Mutations in a minibinder designed against Leptospira GrpE

The target was protein GrpE from Leptospira: MSETNETIETKVEGSAPVEETEVLSDEAMKTAMDGVEQELDKAKKEIDTLKDSWLRERAEFQNYKRRTANDLLNARKESIKRFAEGFLGALDNLERVTSVTNASDEVKAFIDGISMIQKEFLGVLEKEGIKRLDPTGIAFDPMFMEAIVSEESPDFQEETVVETYQKGYYFEDGDSKQPIRPARVKVGKPQS

The starting binder was: SSESREEDAEYLRELISALFALFLIIEEFEFDFDDDFFDDEADIFYTALKSAEKLFLRVESSS

The predicted pose of the binder on its target:
């Protein structure tokens, strides 16, 4: 709480202390004691007010810290998703180039080393929640897959992915999965 | 043979292009957010890019 209470100032009553006299009448002594009790009671209430104000200000600061931390986490996730589309395209191109079968032994050995670096990069993406989807052999799911080609056969009892032409990617955050890029697949359909 | 070296050179050109594209994307990401998220990976790709360039030049000069 950054608010300053300009009206905290109240009229002070019963603060007329008796500064001297070794001997006081019973009535004067009672009046002095009542004044001290009133001042003590006012001080206790002021302390309670300040404690309440301090606790409220602390709670507001903790709420601000929590909100700011959540905003930073969400901004980081959105930044990673935004760049993932570029990363995935370049990563697909690298994977195509590293799938060479007829290069010389020297060039092929170098390409194999690059493939290991590519796997490490995918591991970093996985730690950040980006998962690769290769759905060959499982049921078709249009949320994460795009059917480019289909075939009909009595061998299929439901729409099933026969082949994956391009792997998909999704962001996984706890129980939530959000597609980044659908897998592009060939779907087998039951004959109708 | 000269056909094998030409194929090697073509593969290395494509590899260099792919590595450079990845390097630029990673650098742009880190620059935009001042974050070392892919710090090790950027260095690794840059080193791989330089090694690919050296190998390309060797293949070209031997043909």
């Amino acid at each position: 709480m950054s608010e300053t209470n300009e009206t905290i100032e109240t009229k002070v009553e019963g603060s007329a202390p008796v500064e001297e006299t070794e001997v006081l009448s019973d009535e004067a002594m009672k009046t002095a004691m009542d004044g001290v009790e009133q001042e003590l009671d006012k001080a206790k209430k002021e302390i309670d007010t300040l404690k309440d104000s301090w606790l409220r200000e602390r709670a507001e600061f903790q709420n601000y810290k929590r909100r700011t931390a959540n905003d930073l986490l969400n901004a980081r996730k959105e930044s990673i998703k935004r760049f993932a589309e570029g990363f995935l395209g370049a990563l697909d191109n690298l994977e195509r180039v590293t799938s060479v079968t007829n290069a010389s032994d020297e060039v092929k050995a170098f390409i194999d080393g690059i493939s290991m670096i590519q796997k490490e990069f995918l591991g970093v993406l996985e730690k950040e929640g980006i998962k690769r989807l290769d759905p060959t052999g499982i049921a078709f799911d249009p949320m994460f897959m795009e059917a480019i080609v289909s075939e009909e056969s009595p061998d299929f009892q439901e729409e099933t992915v026969v082949e994956t032409y391009q792997k998909g990617y999704y962001f996984e955050d706890g129980d939530s999965k959000q597609p980044i890029r659908p897998a592009r697949v060939k779907v087998g359909k039951p004959q109708s | 043979s000269s056909e094998s070296r030409e194929e090697d050179a073509e593969y290395l050109r494509e590899l260099i292009s792919a590595l450079f594209a990845l390097f630029l994307i990673i650098e742009e990401f880190e620059f935009d957010f001042d974050d070392d998220f892919f710090d090790d990976e950027a260095d690794i790709f840059y080193t791989a890019l330089k090694s690919a360039e050296k190998l390309f030049l060797r293949v070209e000069s031997s043909s």

All structures and outcomes below came from computational prediction, and real binding may differ.

1. F29→E left predicted binding about the same. In the binder's first helix, F29 had rested on the target's I80 and F83. Glutamate still touched F83 and the binder's F33 reached I80, which may explain why the ring was dispensable. The parent sequence was kept.

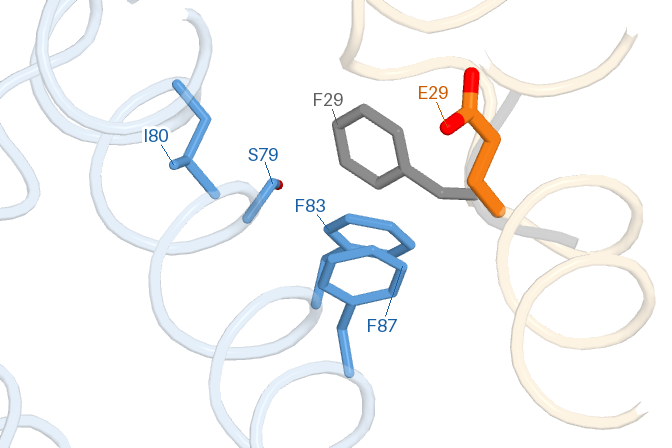
F29→E beside the target's S79, I80, F83 and F87, with the old side chain gray, the new one orange and target residues blue. Only one of the repeated predictions is pictured each time, with dashes for its possible hydrogen bonds; the text follows the consensus of the predictions, so the two can differ.

2. With F37→S, predicted affinity rose greatly. The phenylalanine, in the loop between the binder's helices, had lain against the target's I80, V124 and E128; serine instead hydrogen-bonded to R76. The binder's F38 traded target F121 for E128, and its E41 no longer sat near the like-charged E120. A small polar residue may have let this region settle more favorably. The mutant became the parent sequence.

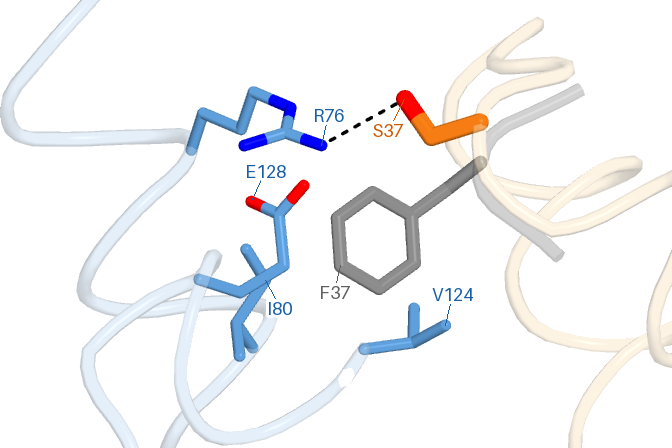
F37→S with the target's R76, I80, V124 and E128.

3. D8→E/L19→F/F29→M/A52→V ranked far worse and was discarded. In the parent sequence, D8 had hydrogen-bonded to the target's S104, L19 had met L94 and I114, F29 had covered S79, I80 and F83, and A52 had touched F110. Larger side chains at 19 and 52 could have crowded the interface, but the mutant had no reliable placement from which to judge.

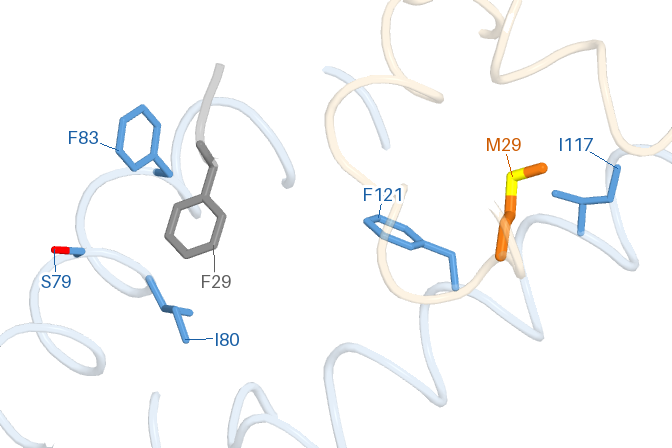
F29→M, overlaid on the earlier pose, with the target's S79, I80, F83, I117 and F121.

4. Predicted binding was much weaker after L55→I, which was dropped. This leucine in the binder's second helix had fitted against the target's E106, V107 and F110. Isoleucine is equally hydrophobic but branches nearer the backbone, so shape or helix preference probably mattered. The complex was too uncertain to show the new contacts.

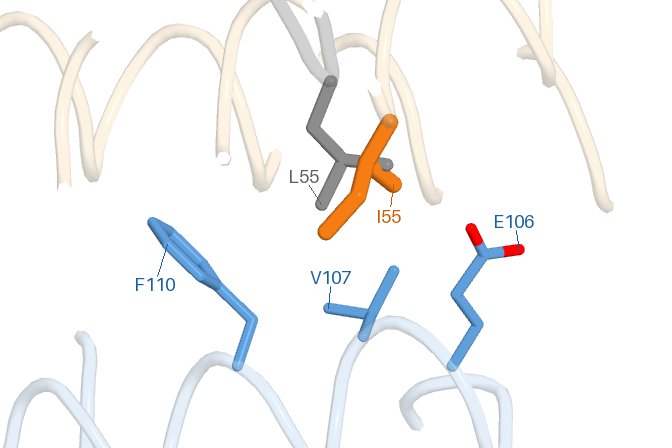
L55→I near the target's E106, V107 and F110.

5. D8→V/F29→L/F38→N also ranked far worse and was not kept. Valine could not form the side-chain hydrogen bonds that D8 had made to the target's S104, and the rings at 29 and 38 that had met F83 and V124, respectively, were gone. With no dependable binding geometry, the loss could not be assigned to any one mutation.

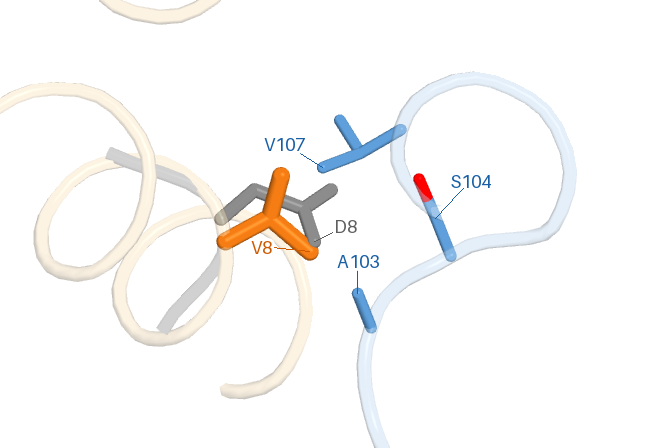
D8→V, superimposed on the earlier pose, with the target's A103, S104 and V107.

6. Y11→E lowered predicted affinity sharply and was rejected. The tyrosine, in the binder's first helix, had lain along the target loop containing V100, N102 and A103. A carboxylate was presumably a poor partner for this largely nonpolar patch, although the model could not place the mutant with confidence.

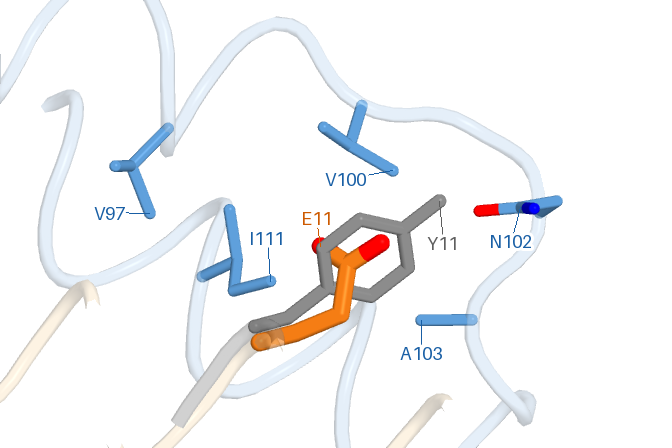
Y11→E among the target's V97, V100, N102, A103 and I111.

7. For E14→W/F38→Y/E41→D, predicted binding was far weaker, and the parent sequence stood. E14 had formed a salt bridge with the target's R96, which tryptophan could not replace. F38 had contacted V124 and E128, and E41 had contacted F121 and V124. An added hydroxyl and a shorter acid might have disturbed that packing, but no trustworthy pose emerged.

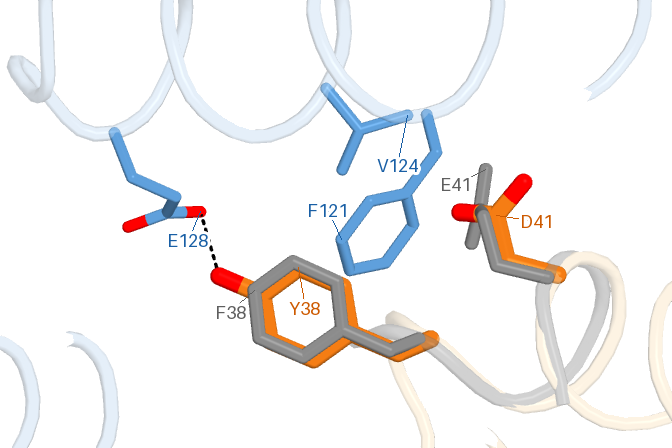
F38→Y and E41→D with the target's F121, V124 and E128.

8. L15→I/A21→M/E41→Q ranked better and became the parent sequence. In the binder's first helix, I15 kept the target's V97 and I114 while exchanging F110 for I111. M21, like the alanine before it, only grazed A90. Q41 retained F121 and V124 without carrying a charge, and the binder's F38 gained I80. A closer hydrophobic fit or less negative charge near the target's acidic residues could have helped; the effects were not separated.

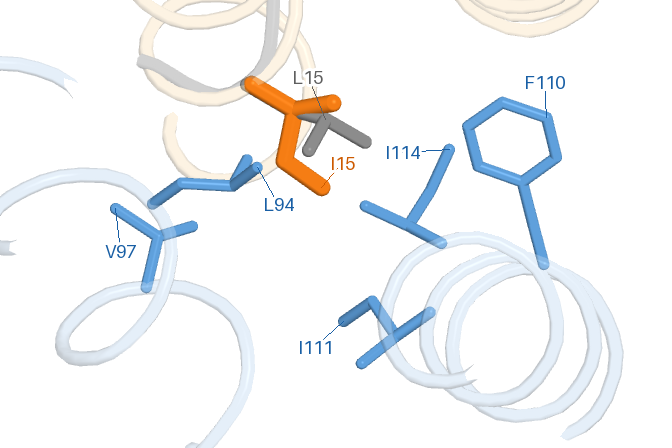
L15→I with the target's L94, V97, F110, I111 and I114.

9. Predicted affinity fell steeply with E14→V/L22→I/I25→H/F45→E, which was set aside. V14 touched the target's N93 and V97 but lost the R96 salt bridge. I22 exchanged L91 for F121, and H25 added a hydrogen bond to the F83 backbone. In the second helix, E45 gave up the phenylalanine's hold on I117 and F121. The lost charge pair and aromatic packing plausibly outweighed the gains.

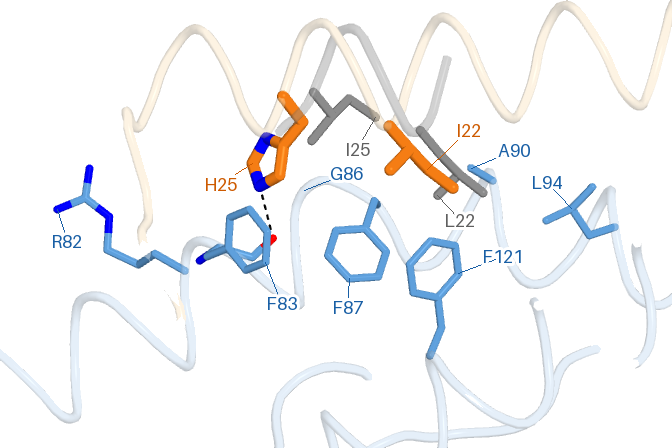
I25→H and L22→I with the target's F83, G86, F87, A90 and F121.

10. S4→Q/L22→I/I25→A/F29→Y gave stronger predicted binding and was carried forward. S4 had scarcely reached the target's S104, whereas Q4 lay against it and hydrogen-bonded to the N102 backbone. I22 exchanged F87 for F121, A25 stayed on G86 and F87 but left F83, and Y29 kept S79 and F83 but left I80. The binder's Y11 and I15 gained V97 and L94, respectively, while S37 lost its bond to R76. The first helix may have seated better overall. Since I22 also occurred in mutant 9, it evidently did not ensure improvement.

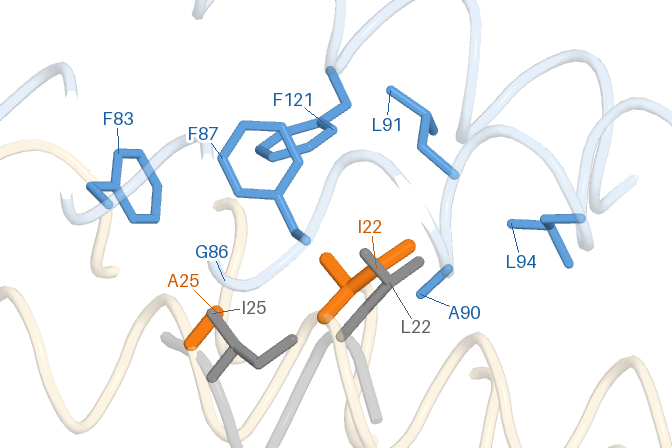
L22→I and I25→A with the target's F83, G86, F87, A90, L91 and F121.

11. I22→W ranked far worse and was abandoned. Isoleucine had nestled among the target's A90, L91 and F121; tryptophan kept F121 but met L94 in place of the others. The binder's Y11 lost V97 and its I15 lost L94, suggesting that the bulky ring displaced the helix from a site sized for leucine or isoleucine.

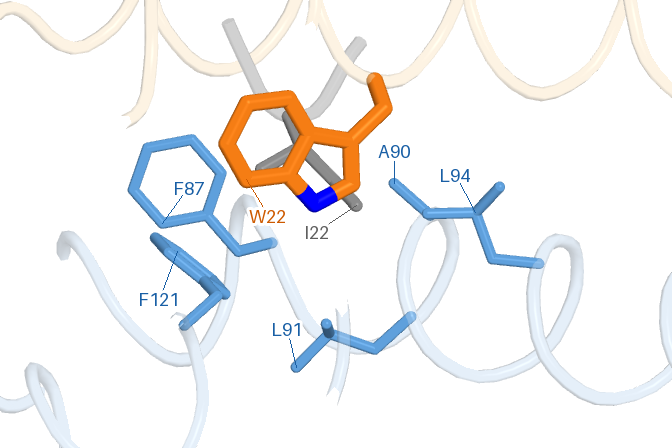
I22→W with the target's F87, A90, L91, L94 and F121.

12. E14→N/I26→G/F45→W/R58→M made predicted binding much weaker and was not adopted. It removed the charges that had paired binder E14 with target R96 and binder R58 with target E106. Glycine stripped away the side chain touching F83 and F121, while tryptophan enlarged the one touching I117 and F121. Any of these could have mattered, and the resulting arrangement was uncertain.

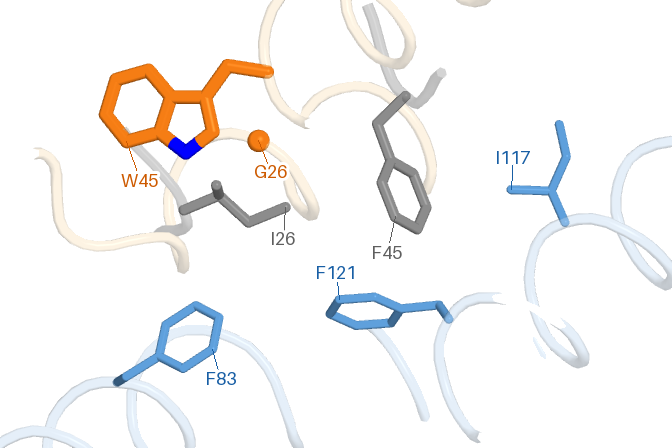
F45→W and I26→G, laid over the earlier pose, with the target's F83, I117 and F121.

13. Predicted affinity hardly moved with Y11→I, so the tyrosine stayed. Isoleucine preserved packing on the target's V97, V100 and A103 but lost N102, including a hydrogen bond. Taken with the glutamate of mutant 6, this suggested that position 11 needed hydrophobic surface more than a ring or hydroxyl.

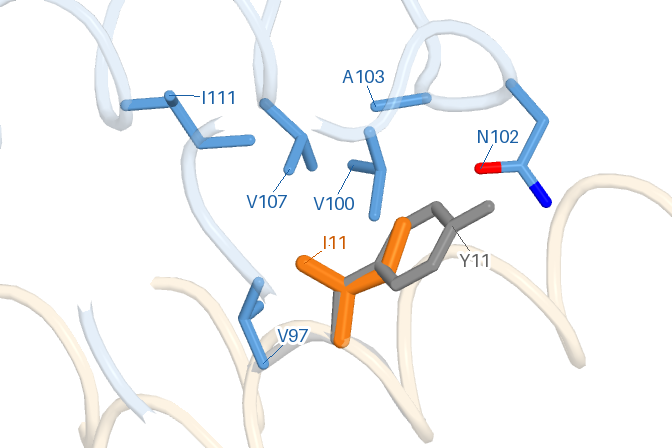
Y11→I with the target's V97, V100, N102, A103, V107 and I111.

14. E28→H ranked about level with the parent sequence, which was retained. This glutamate in the binder's first helix had only brushed the target's R82, and histidine found no lasting partner. The position seemed peripheral to the interface.

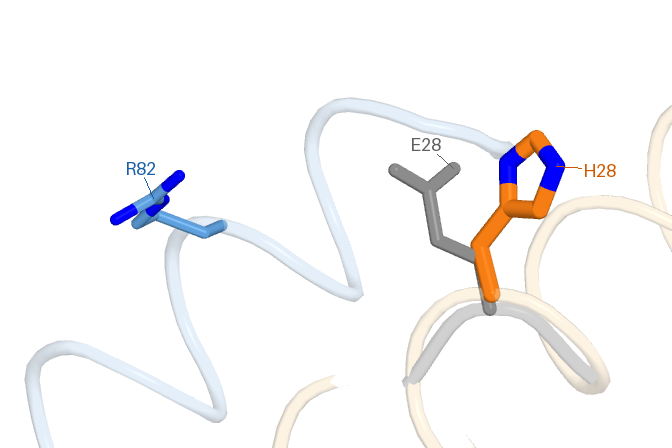
E28→H near the target's R82.

15. Y11→H/L12→A/Q41→M/F45→M was discarded after a large fall in predicted affinity. H11 hydrogen-bonded to the target's N102 backbone but lost V97, and A12 no longer reached V107 or F110. M41 kept its packing but lacked the hydrogen bond that Q41 by then made to E120. M45 held I117 but not F121. Thinner hydrophobic coverage by both helices was a likely cause.

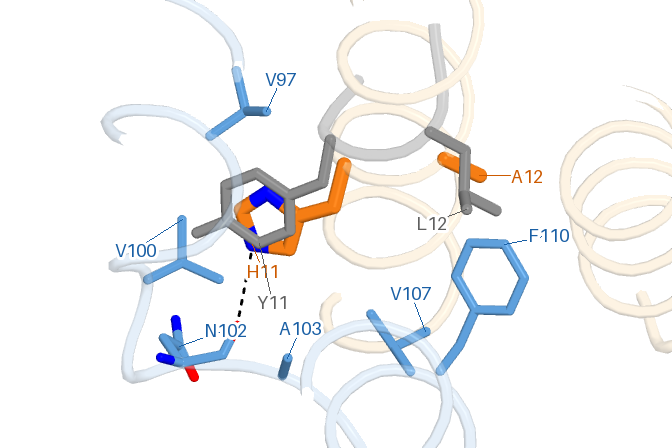
Y11→H and L12→A with the target's V97, V100, N102, A103, V107 and F110.

16. L12→M/E14→R/Y29→M/F33→Y ranked worse and went no further. M12 still met the target's V107 and F110, and Y33 still met S79, whereas M29 lost S79 and kept F83. R14 touched V97 but put a positive charge where glutamate had paired with R96. That reversal was a plausible cause, though it was not tested alone.

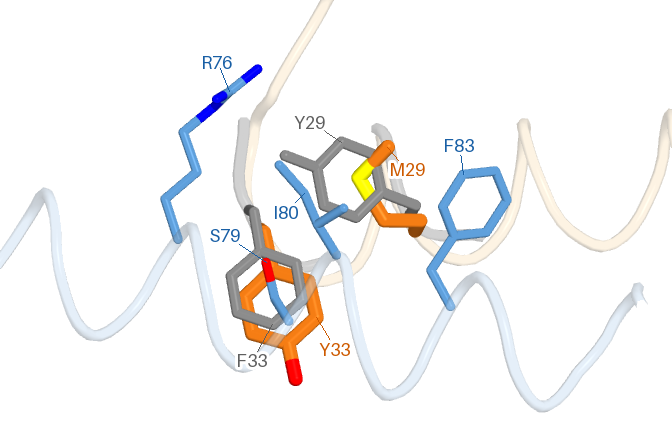
Y29→M and F33→Y with the target's R76, S79, I80 and F83.

17. With I15→E/F38→L/F45→L, predicted binding was far weaker, and the parent sequence remained. I15 had sat among the target's L94, V97 and I111, but glutamate merely skimmed N93. L38 lost the ring's contacts with F83, V124 and E128, and L45 lost F121 and hardly reached I117. The charge probably could not be buried, and the leucines may have been too small to replace the rings.

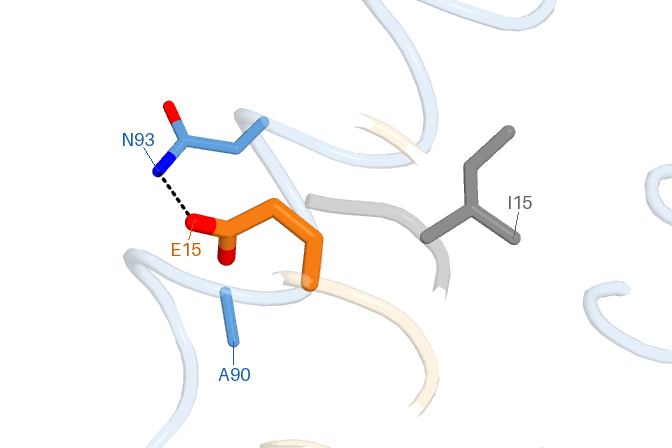
I15→E, with the old binder laid onto the new pose, near the target's A90 and N93.

The best design was mutant 10, which carried S4→Q/L15→I/A21→M/L22→I/I25→A/F29→Y/F37→S/E41→Q. It ranked far better than the starting binder, and its interface was predicted with confidence.

Its sequence was: SSEQREEDAEYLREIISALFMIFLAIEEYEFDFDDDSFDDQADIFYTALKSAEKLFLRVESSS

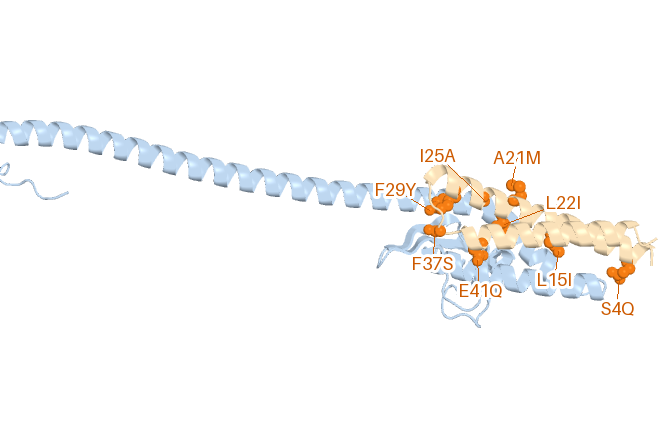
The final complex, with the target pale blue, the binder pale orange and side chains that differ from the start as orange spheres.

The predictions favored well-fitted hydrophobic side chains along the target's nonpolar helical surface. Single mutations gave the clearest guidance: tyrosine or isoleucine at binder position 11 against target V97, V100 and A103, a medium aliphatic residue at 22 against A90, L91 and F121, leucine at 55 against V107 and F110, and serine rather than phenylalanine at 37. Combined mutations more tentatively supported aliphatic residues at 12 and 15, facing the target's V107 and V97, and phenylalanines at 38 and 45, facing V124 and I117.

Around this core, the favored design paired binder E14 with target R96, R58 with E106, D32 with R82 and D35 with R76. Its Q4, E7 and D8 hydrogen-bonded to the target's N102–S104 loop, and Q41 to E120, though none of these pairings was tested alone. Binder positions 28 and 29 each tolerated a substitution. The predictions argued against glutamate at 11, tryptophan at 22 and isoleucine at 55 and, less directly, against acids at 15 or 45 and loss of the acid at 14.